# Side-chain edits in a minibinder for an outer membrane β-barrel protein

The starting design is a helical minibinder of 93 residues. Its first helix lies across β-strands of the target, an outer membrane protein beta-barrel domain-containing protein.

Target sequence: MKRLFIIALGITAGSLAFRADAQTSQRAANDKMRFGIKAGANLMKMGKVQFGDQLYSTDYRVGFQAGIYADLPMGGNFAFMPEATFTQKGGKLKETVSGNTGEFDSKVSYIDIPVLIGYKASPELTVFAGPQVSFLLDQKSTIKSNGNEIVSSSSKENFEKSIAGAAIGLGYAITPNINVNGRYTMDFQRAFKENVNQDKVKNSGFALSLGYTF

Starting design: HRKHRKKGGNMTPAEEAEDAAMREYLGFFARILVSLNMPPDVTPESLPEGMRRYEKAAAKMPEEDQEDLFEAFMEELRKHLADQAARQAAAAQ

In silico complex, binder last:
């Protein structure tokens, strides 16, 4: 009886403190819990790729992203901003020799789970940063000779299944329901498994997205 | 293309430069084909699939380049297998 009563009081007090803190946050401007969807484009690269005994620098590849997000106020103009986003990453490599052009094009699709903290610098402007984890969905790498695809591979065997990284960026509310988001992302871990000697292949790049907040 | 490769000694400087450029161009594909279309640990079980993928890729290139590409691919494959064997020997010690 006494232990259950003490536990019930502790749970009740914690619940009331949480409720009071939530109400205080709701009184501040833009402190309401909100959810949304987003879609956008990115420019991603893979760093340096080793083919045979030679090391090549990759160029940016244009990709698509789409996902969902939350804006969970924490007080003091801060917000917890988790996301779940389908993101096309990868890179491109072009080699031109005496008028002949070879191209390597890698598309690597992930689900990104950014866990961001945002600071509402104004009602319209949010600065955000935080860690993210990327989970491999699929990949397709192609080789082209003078614009024609000669070979492709969709094997995920050589790829890491999950990758830790970070994001930093800005959000701007065009209207209360429509925003634009720009960010830079970088992976701390290589995209390929250790046994393939591709330790310099890490995803990084820029994204620009348009969001609708309900 | 192949005529420049097969006739060493009597090629002009321009023919030698063109042959070297073509070898470098095909070498780019050979390095990628070994690295991308072959598993990183080439095994007896994986090699037939890798060779099948190579054949499909090569068939999409000009016929004259296919033999030169094959030579470049075999050189890169031999390097890859030698490097793999050296790594395996080091890991066993």
């Amino acid at each position: 009886m006494k232990r259950l009563f003490i536990i019930a009081l502790g749970i009740t007090a914690g619940s009331l403190a949480f409720r009071a803190d939530a109400q205080t946050s709701q009184r501040a401007a833009n402190d309401k819990m909100r959810f949304g969807i987003k879609a956008g484009a990115n420019l991603m690269k893979m760093g340096k790729v080793q083919f045979g005994d030679q090391l090549y620098s990759t160029d940016y590849r244009v990709g698509f992203q789409a996902g969902i997000y939350a804006d969970l106020p924490m007080g003091g103009n801060f917000a917890f901003m988790p996301e779940a986003t389908f993101t096309q990453k990868g890179g491109k490599l072009k080699e031109t020799v005496s008028g002949n052009t070879g191209e390597f094009d890698s598309k690597v699709s992930y689900i990104d789970i950014p866990v961001l903290i945002g600071y509402k610098a104004s009602p319209e402007l949010t600065v955000f940063a935080g860690p993210q984890v990327s989970f491999l969905l699929d990949q397709k790498s192609t080789i082209k000779s003078n614009g024609n695809e000669i070979v492709s591979s969709s094997s995920k065997e050589n790829f890491e299944k999950s990758i830790a990284g970070a994001a930093i960026g800005l959000g701007y509310a065009i209207t209360p329901n429509i925003n634009v988001n720009g960010r830079y992302t970088m992976d701390f871990q290589r995209a390929f498994k250790e046994n393939v000697n591709q330790d310099k292949v890490k995803n990084s790049g820029f994204a620009l997205s348009l969001g609708y907040t309900f | 293309h192949r005529k420049h490769r097969k006739k060493g000694g009597n090629m002009t400087p321009a023919e030698e430069a063109e042959d070297a450029a073509m070898r470098e161009y095909l070498g780019f594909f050979a390095r990628i084909l070994v690295s991308l279309n072959m598993p990183p640990d080439v095994t007896p079980e994986s090699l037939p699939e890798g060779m099948r993928r190579y054949e499909k890729a090569a068939a999409k290139m000009p016929e004259e380049d296919q033999e030169d590409l094959f030579e470049a691919f075999m050189e890169e494959l031999r390097k890859h297998l030698a490097d793999q064997a050296a790594r395996q020997a080091a890991a066993a010690q």

Along that helix, binder residues Y25, F28, F29, R31, I32 and L36 face a largely nonpolar surface that includes target F51, Y56, V97, F104 and I143. Binder K60 and M61 rest against target I150. All structures and binding changes here come from a computational model of the interface, not from measurement.

Each variant is made from, and compared with, the current lead, which at first is the starting design.

## 1. F to I at position 29

Binder F29, in the first helix, lies against target G102, I143, K144, S145 and I150. What happens when isoleucine replaces the ring?

Prediction: The variant is a better predicted binder and becomes the current lead. I29 only grazes target G102 and I150. Binder M61 gains contact with target S145, while binder I32 loses target F104. A smaller residue may let its neighbors settle more comfortably, but the contacts alone do not explain the gain.

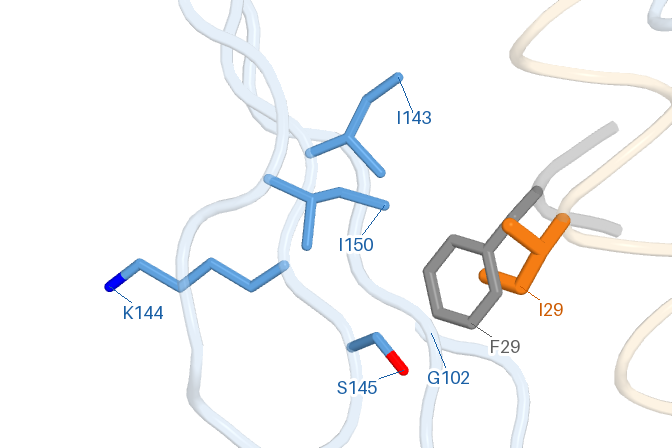
F to I at position 29, with the old side chain in gray, the new one in orange, and target G102, I143, K144, S145 and I150 in blue. These views use one predicted model apiece and draw its polar contacts as dashes; some don't hold up in repeat predictions, and the text doesn't count them.

## 2. Y to I at position 25

Binder Y25, in the first helix, rests on target V97, N100 and T101, and hydrogen-bonds to the target's S145 and T101 backbone. How does isoleucine compare?

Prediction: Predicted binding is greatly reduced, and Y25 stays. The model cannot place this binder reliably, so its contacts are unknown. Isoleucine lacks both the ring and the hydroxyl, which probably costs packing and hydrogen bonding together.

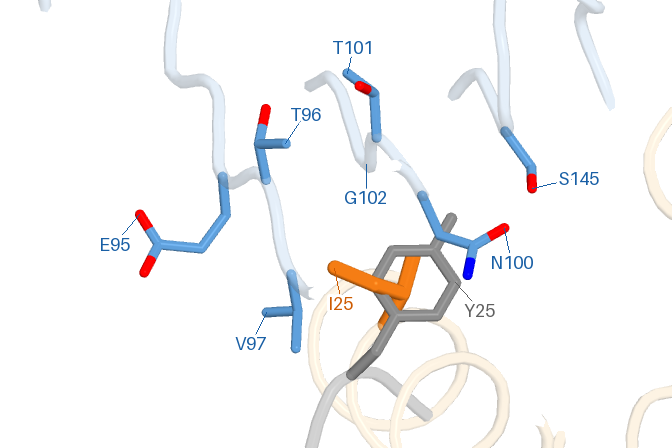
Y to I at position 25, with target residues including V97, N100, T101 and S145.

## 3. I to P at position 32

Binder I32, within the first helix, touches target F51 and I143. What follows from placing proline here?

Prediction: The calculation strongly disfavors the edit, and it is dropped. No dependable bound arrangement emerges. Proline lacks the backbone NH needed for helical hydrogen bonding, so it likely distorts the helix carrying most of the interface.

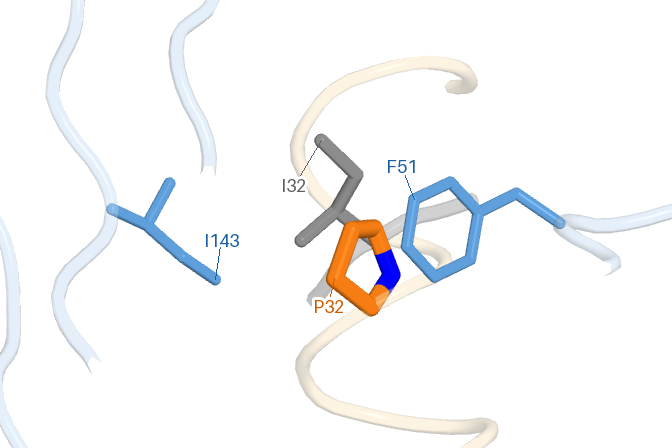
I to P at position 32, with target F51 and I143.

## 4. M to S at position 61

Binder M61 sits in a loop and leans on target S145 and I150. How does the design fare with a small, polar serine?

Prediction: This is a much poorer predicted binder, so M61 is kept. S61 makes no lasting target contact, and the binder shifts. Binder R31 loses target Q54 and its hydrogen bond to target Y56. Binder L36 trades target I143 for F51, and binder L33 meets target I143 and V151. Methionine may be a brace that holds the whole binder in position.

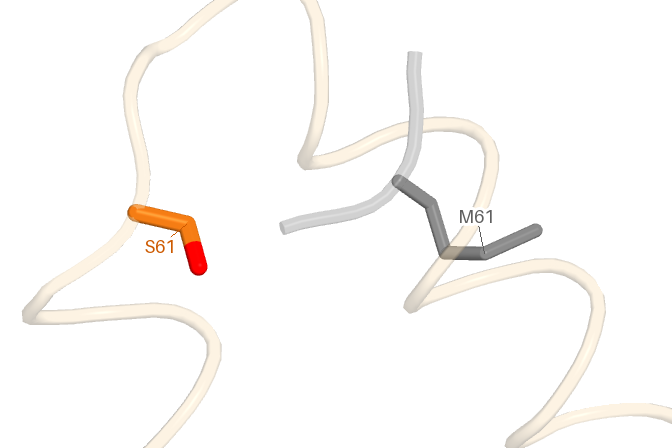
M to S at position 61, with the old binder laid onto the new pose and no target residue close enough to draw.

## 5. F to K at position 28

Binder F28, in the first helix, covers target Y56, L93, E95 and G102. What does a positive charge do beside that glutamate?

Prediction: Predicted binding is reduced, and F28 remains. K28 forms a salt bridge with target E95 and touches target V97, but gives up the ring's other partners. The charge pair apparently does not repay the lost aromatic packing.

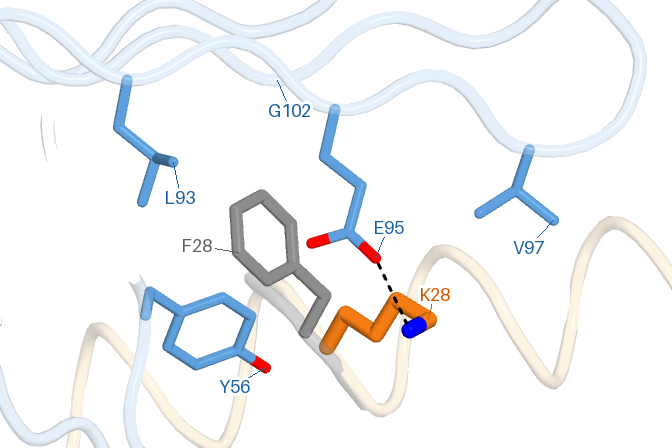
F to K at position 28, with target Y56, L93, E95, V97 and G102.

## 6. Y to R at position 25

Binder Y25 combines packing against target V97, N100 and T101 with hydrogen bonds to target T101 and S145. How does arginine, another hydrogen-bond donor, perform?

Prediction: The variant is heavily disfavored by the calculation and is set aside. R25 keeps target N100 and the bond to target S145, but loses target V97 and T101. A flexible, charged chain seems a poor substitute for a flat ring with a fixed hydroxyl.

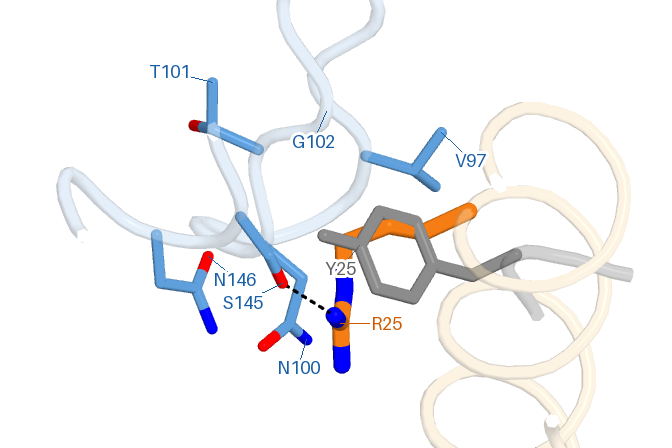
Y to R at position 25, with target residues including V97, N100, T101 and S145.

## 7. Y to G at position 25

Binder Y25 still spans target V97, N100, T101 and S145. What is the effect of removing its side chain?

Prediction: Predicted binding is sharply reduced, and the current lead stands. G25 merely brushes target V97 and N100, and the hydrogen bonds disappear. Lost packing and bonding are the likely causes, and glycine may also loosen the helix.

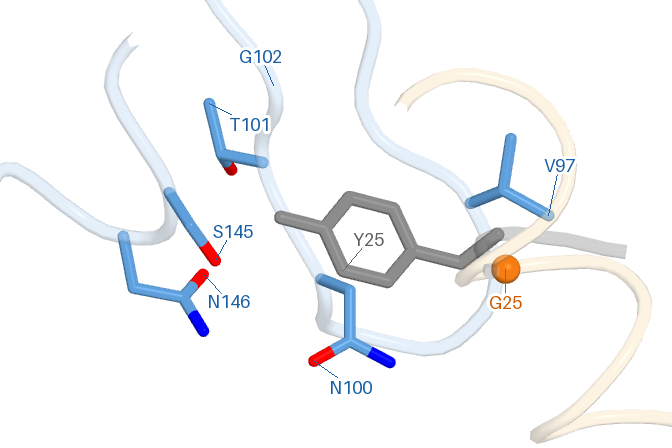
Y to G at position 25, with target V97, N100, T101, G102, S145 and N146.

## 8. I to L at position 32

Binder I32 contacts target F51 and I143. What changes with leucine, which is the same size but branches farther from the backbone?

Prediction: The calculation favors this variant, which becomes the current lead. L32 keeps those partners and also reaches target F104. Binder L36 gains target S141, and binder K79 forms a salt bridge with target D53, while binder S35 loses its hydrogen bond to the target G52 backbone. Leucine probably fits this hydrophobic patch more closely, and it generally suits helices better.

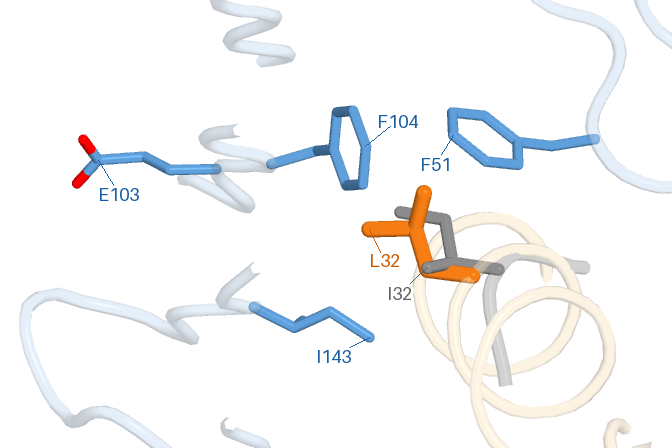
I to L at position 32, with target F51, E103, F104 and I143.

## 9. L to A at position 32

Binder L32 now nestles among target F51, F104 and I143. How does alanine, smaller and also at home in helices, compare?

Prediction: Alanine gives a poorer predicted binder, so L32 stays. A32 still meets target F51 and I143 but not F104. Among other adjustments, binder L36 loses target F104 and S141, and binder E24 approaches the like-charged target E95. A methyl group probably leaves the patch underfilled.

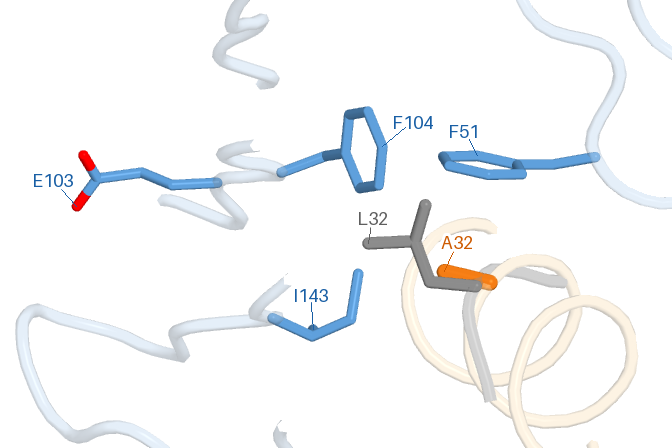
L to A at position 32, with target F51, E103, F104 and I143.

## 10. D to K at position 83

Binder D83, in the third helix, has no consistent contact with the target. What comes of reversing its charge?

Prediction: Predicted binding is essentially unchanged, and the edit is not carried forward. K83 hydrogen-bonds to the backbone of target G52. Such a peripheral bond may add little because water competes for both partners.

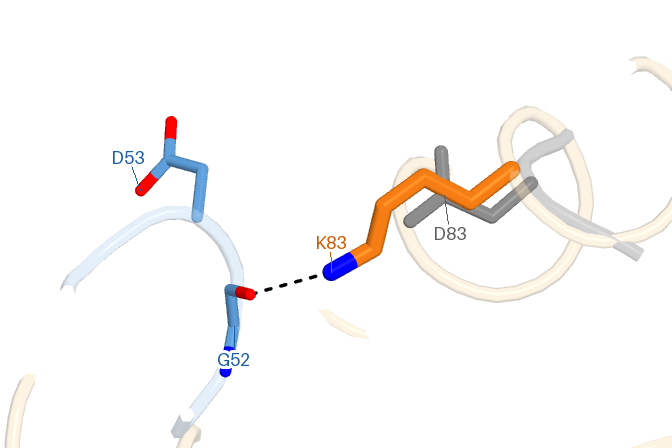
D to K at position 83, with target G52 and D53.

## 11. L to Y at position 32

Binder L32 sits against target F51, F104 and I143. What happens when tyrosine brings another ring to this partly aromatic patch?

Prediction: The result is a far poorer predicted binder, and leucine is retained. The model finds no trustworthy placement, so contacts offer no explanation. Tyrosine may be too bulky here, or its hydroxyl may be buried without a partner.

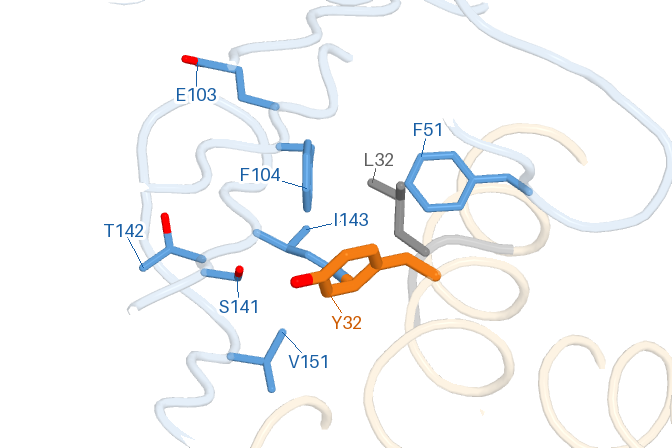
L to Y at position 32, with target residues including F51, F104, S141, I143 and V151.

## 12. N to L at position 37

Binder N37, late in the first helix, has only a glancing contact with target V151. How does a nonpolar leucine fare?

Prediction: Predicted binding is improved, making this the current lead. L37 itself still only skims target V151. Binder L33 gains target I143, binder L36 moves from target F104 and S141 to S152 and S153, and binder K60 loses a backbone hydrogen bond with target N148. The benefit may be indirect, with leucine steadying the helix and adjusting how it lies.

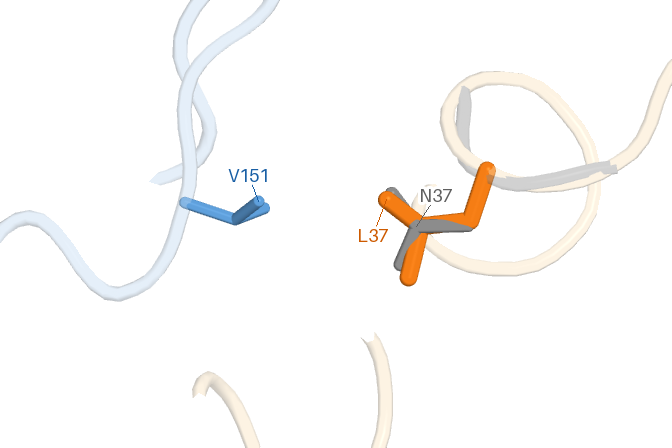
N to L at position 37, with target V151.

## 13. M to Y at position 61

From its loop, binder M61 touches target S145 and I150. What does a larger, aromatic side chain do here?

Prediction: The edit is disfavored by the calculation, and M61 stays. Y61 keeps both partners and adds a hydrogen bond to target S145, while binder K60 bonds to the target E149 backbone. However, binder Y25 loses target G102, and binder A57 loses target V151. The rigid ring may disturb nearby packing that flexible methionine allows.

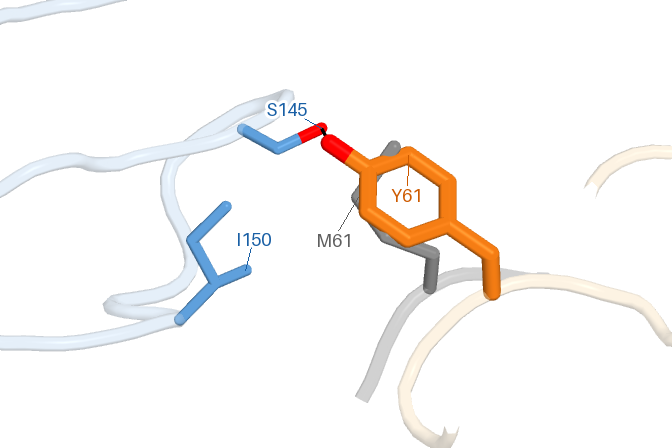
M to Y at position 61, with target S145 and I150.

## 14. R to K at position 2

Binder R2, in the N-terminal loop, makes no persistent target contact. What results from exchanging one positive residue for another?

Prediction: The calculation has no clear preference, so R2 remains. K2 is likewise without a stable partner, which probably explains the indifference.

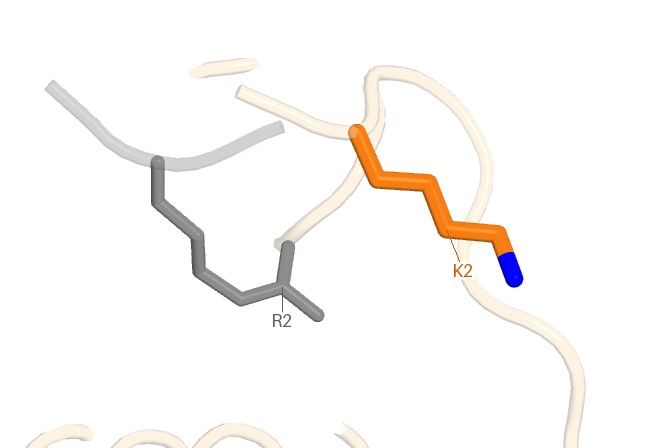
R to K at position 2, with the old binder laid onto the new pose and no target residue near enough to draw.

## 15. L to S at position 36

Binder L36, in the first helix, lies along target I143, S152 and S153. How does the design respond to serine?

Prediction: Predicted binding stays about the same, and the edit is not adopted. S36 only lightly touches target I143, V151 and S153. Binder L33 loses target I143, binder A57 loses target V151, and binder R53 loses its hydrogen bond to the target S152 backbone. Binder L37 settles onto target V151 and may compensate, though the contacts do not fully explain the tolerance.

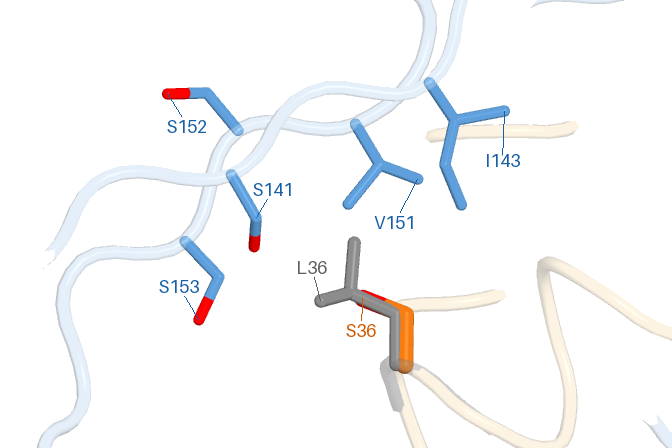
L to S at position 36, with target S141, I143, V151, S152 and S153.

## The final design and what the target wants

The best design overall is variant 12, which combines F to I at position 29, I to L at position 32 and N to L at position 37. It is a far better predicted binder than the start, and its interface is modelled with confidence.

Final design: HRKHRKKGGNMTPAEEAEDAAMREYLGFIARLLVSLLMPPDVTPESLPEGMRRYEKAAAKMPEEDQEDLFEAFMEELRKHLADQAARQAAAAQ

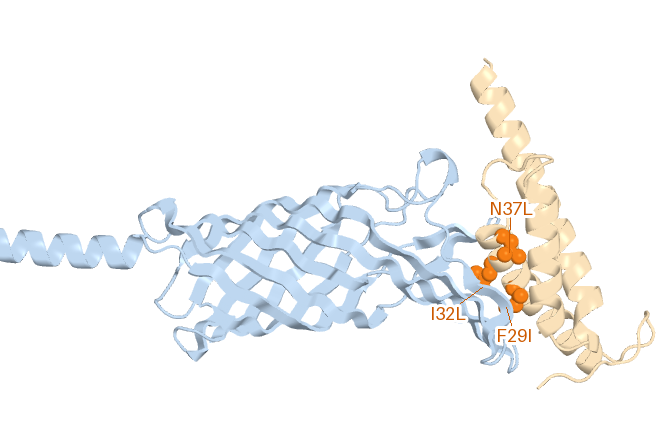
The whole final complex, with the target in pale blue, the binder in pale orange, and side chains that differ from the start as orange spheres.

The predictions favor an interface carried by binder positions 25, 28 and 32 and supported by position 61. They prefer tyrosine at 25, packing against target V97 and hydrogen-bonding to target T101 and S145, and phenylalanine at 28, over target Y56 and L93. At 32 they favor a medium-sized hydrophobic residue, leucine above all, against target F51, F104 and I143. At 61 they favor flexible methionine beside target S145 and I150.

Isoleucine at binder position 29 and leucine at 37 are favored despite little direct contact, while the edits tried at 2, 36 and 83 make little computed difference. The predictions argue against replacing binder Y25 with isoleucine, arginine or glycine, placing proline, alanine or tyrosine at 32, or shrinking 61 to serine. They also disfavor trading good packing for a salt bridge at 28 or an extra hydrogen bond at 61.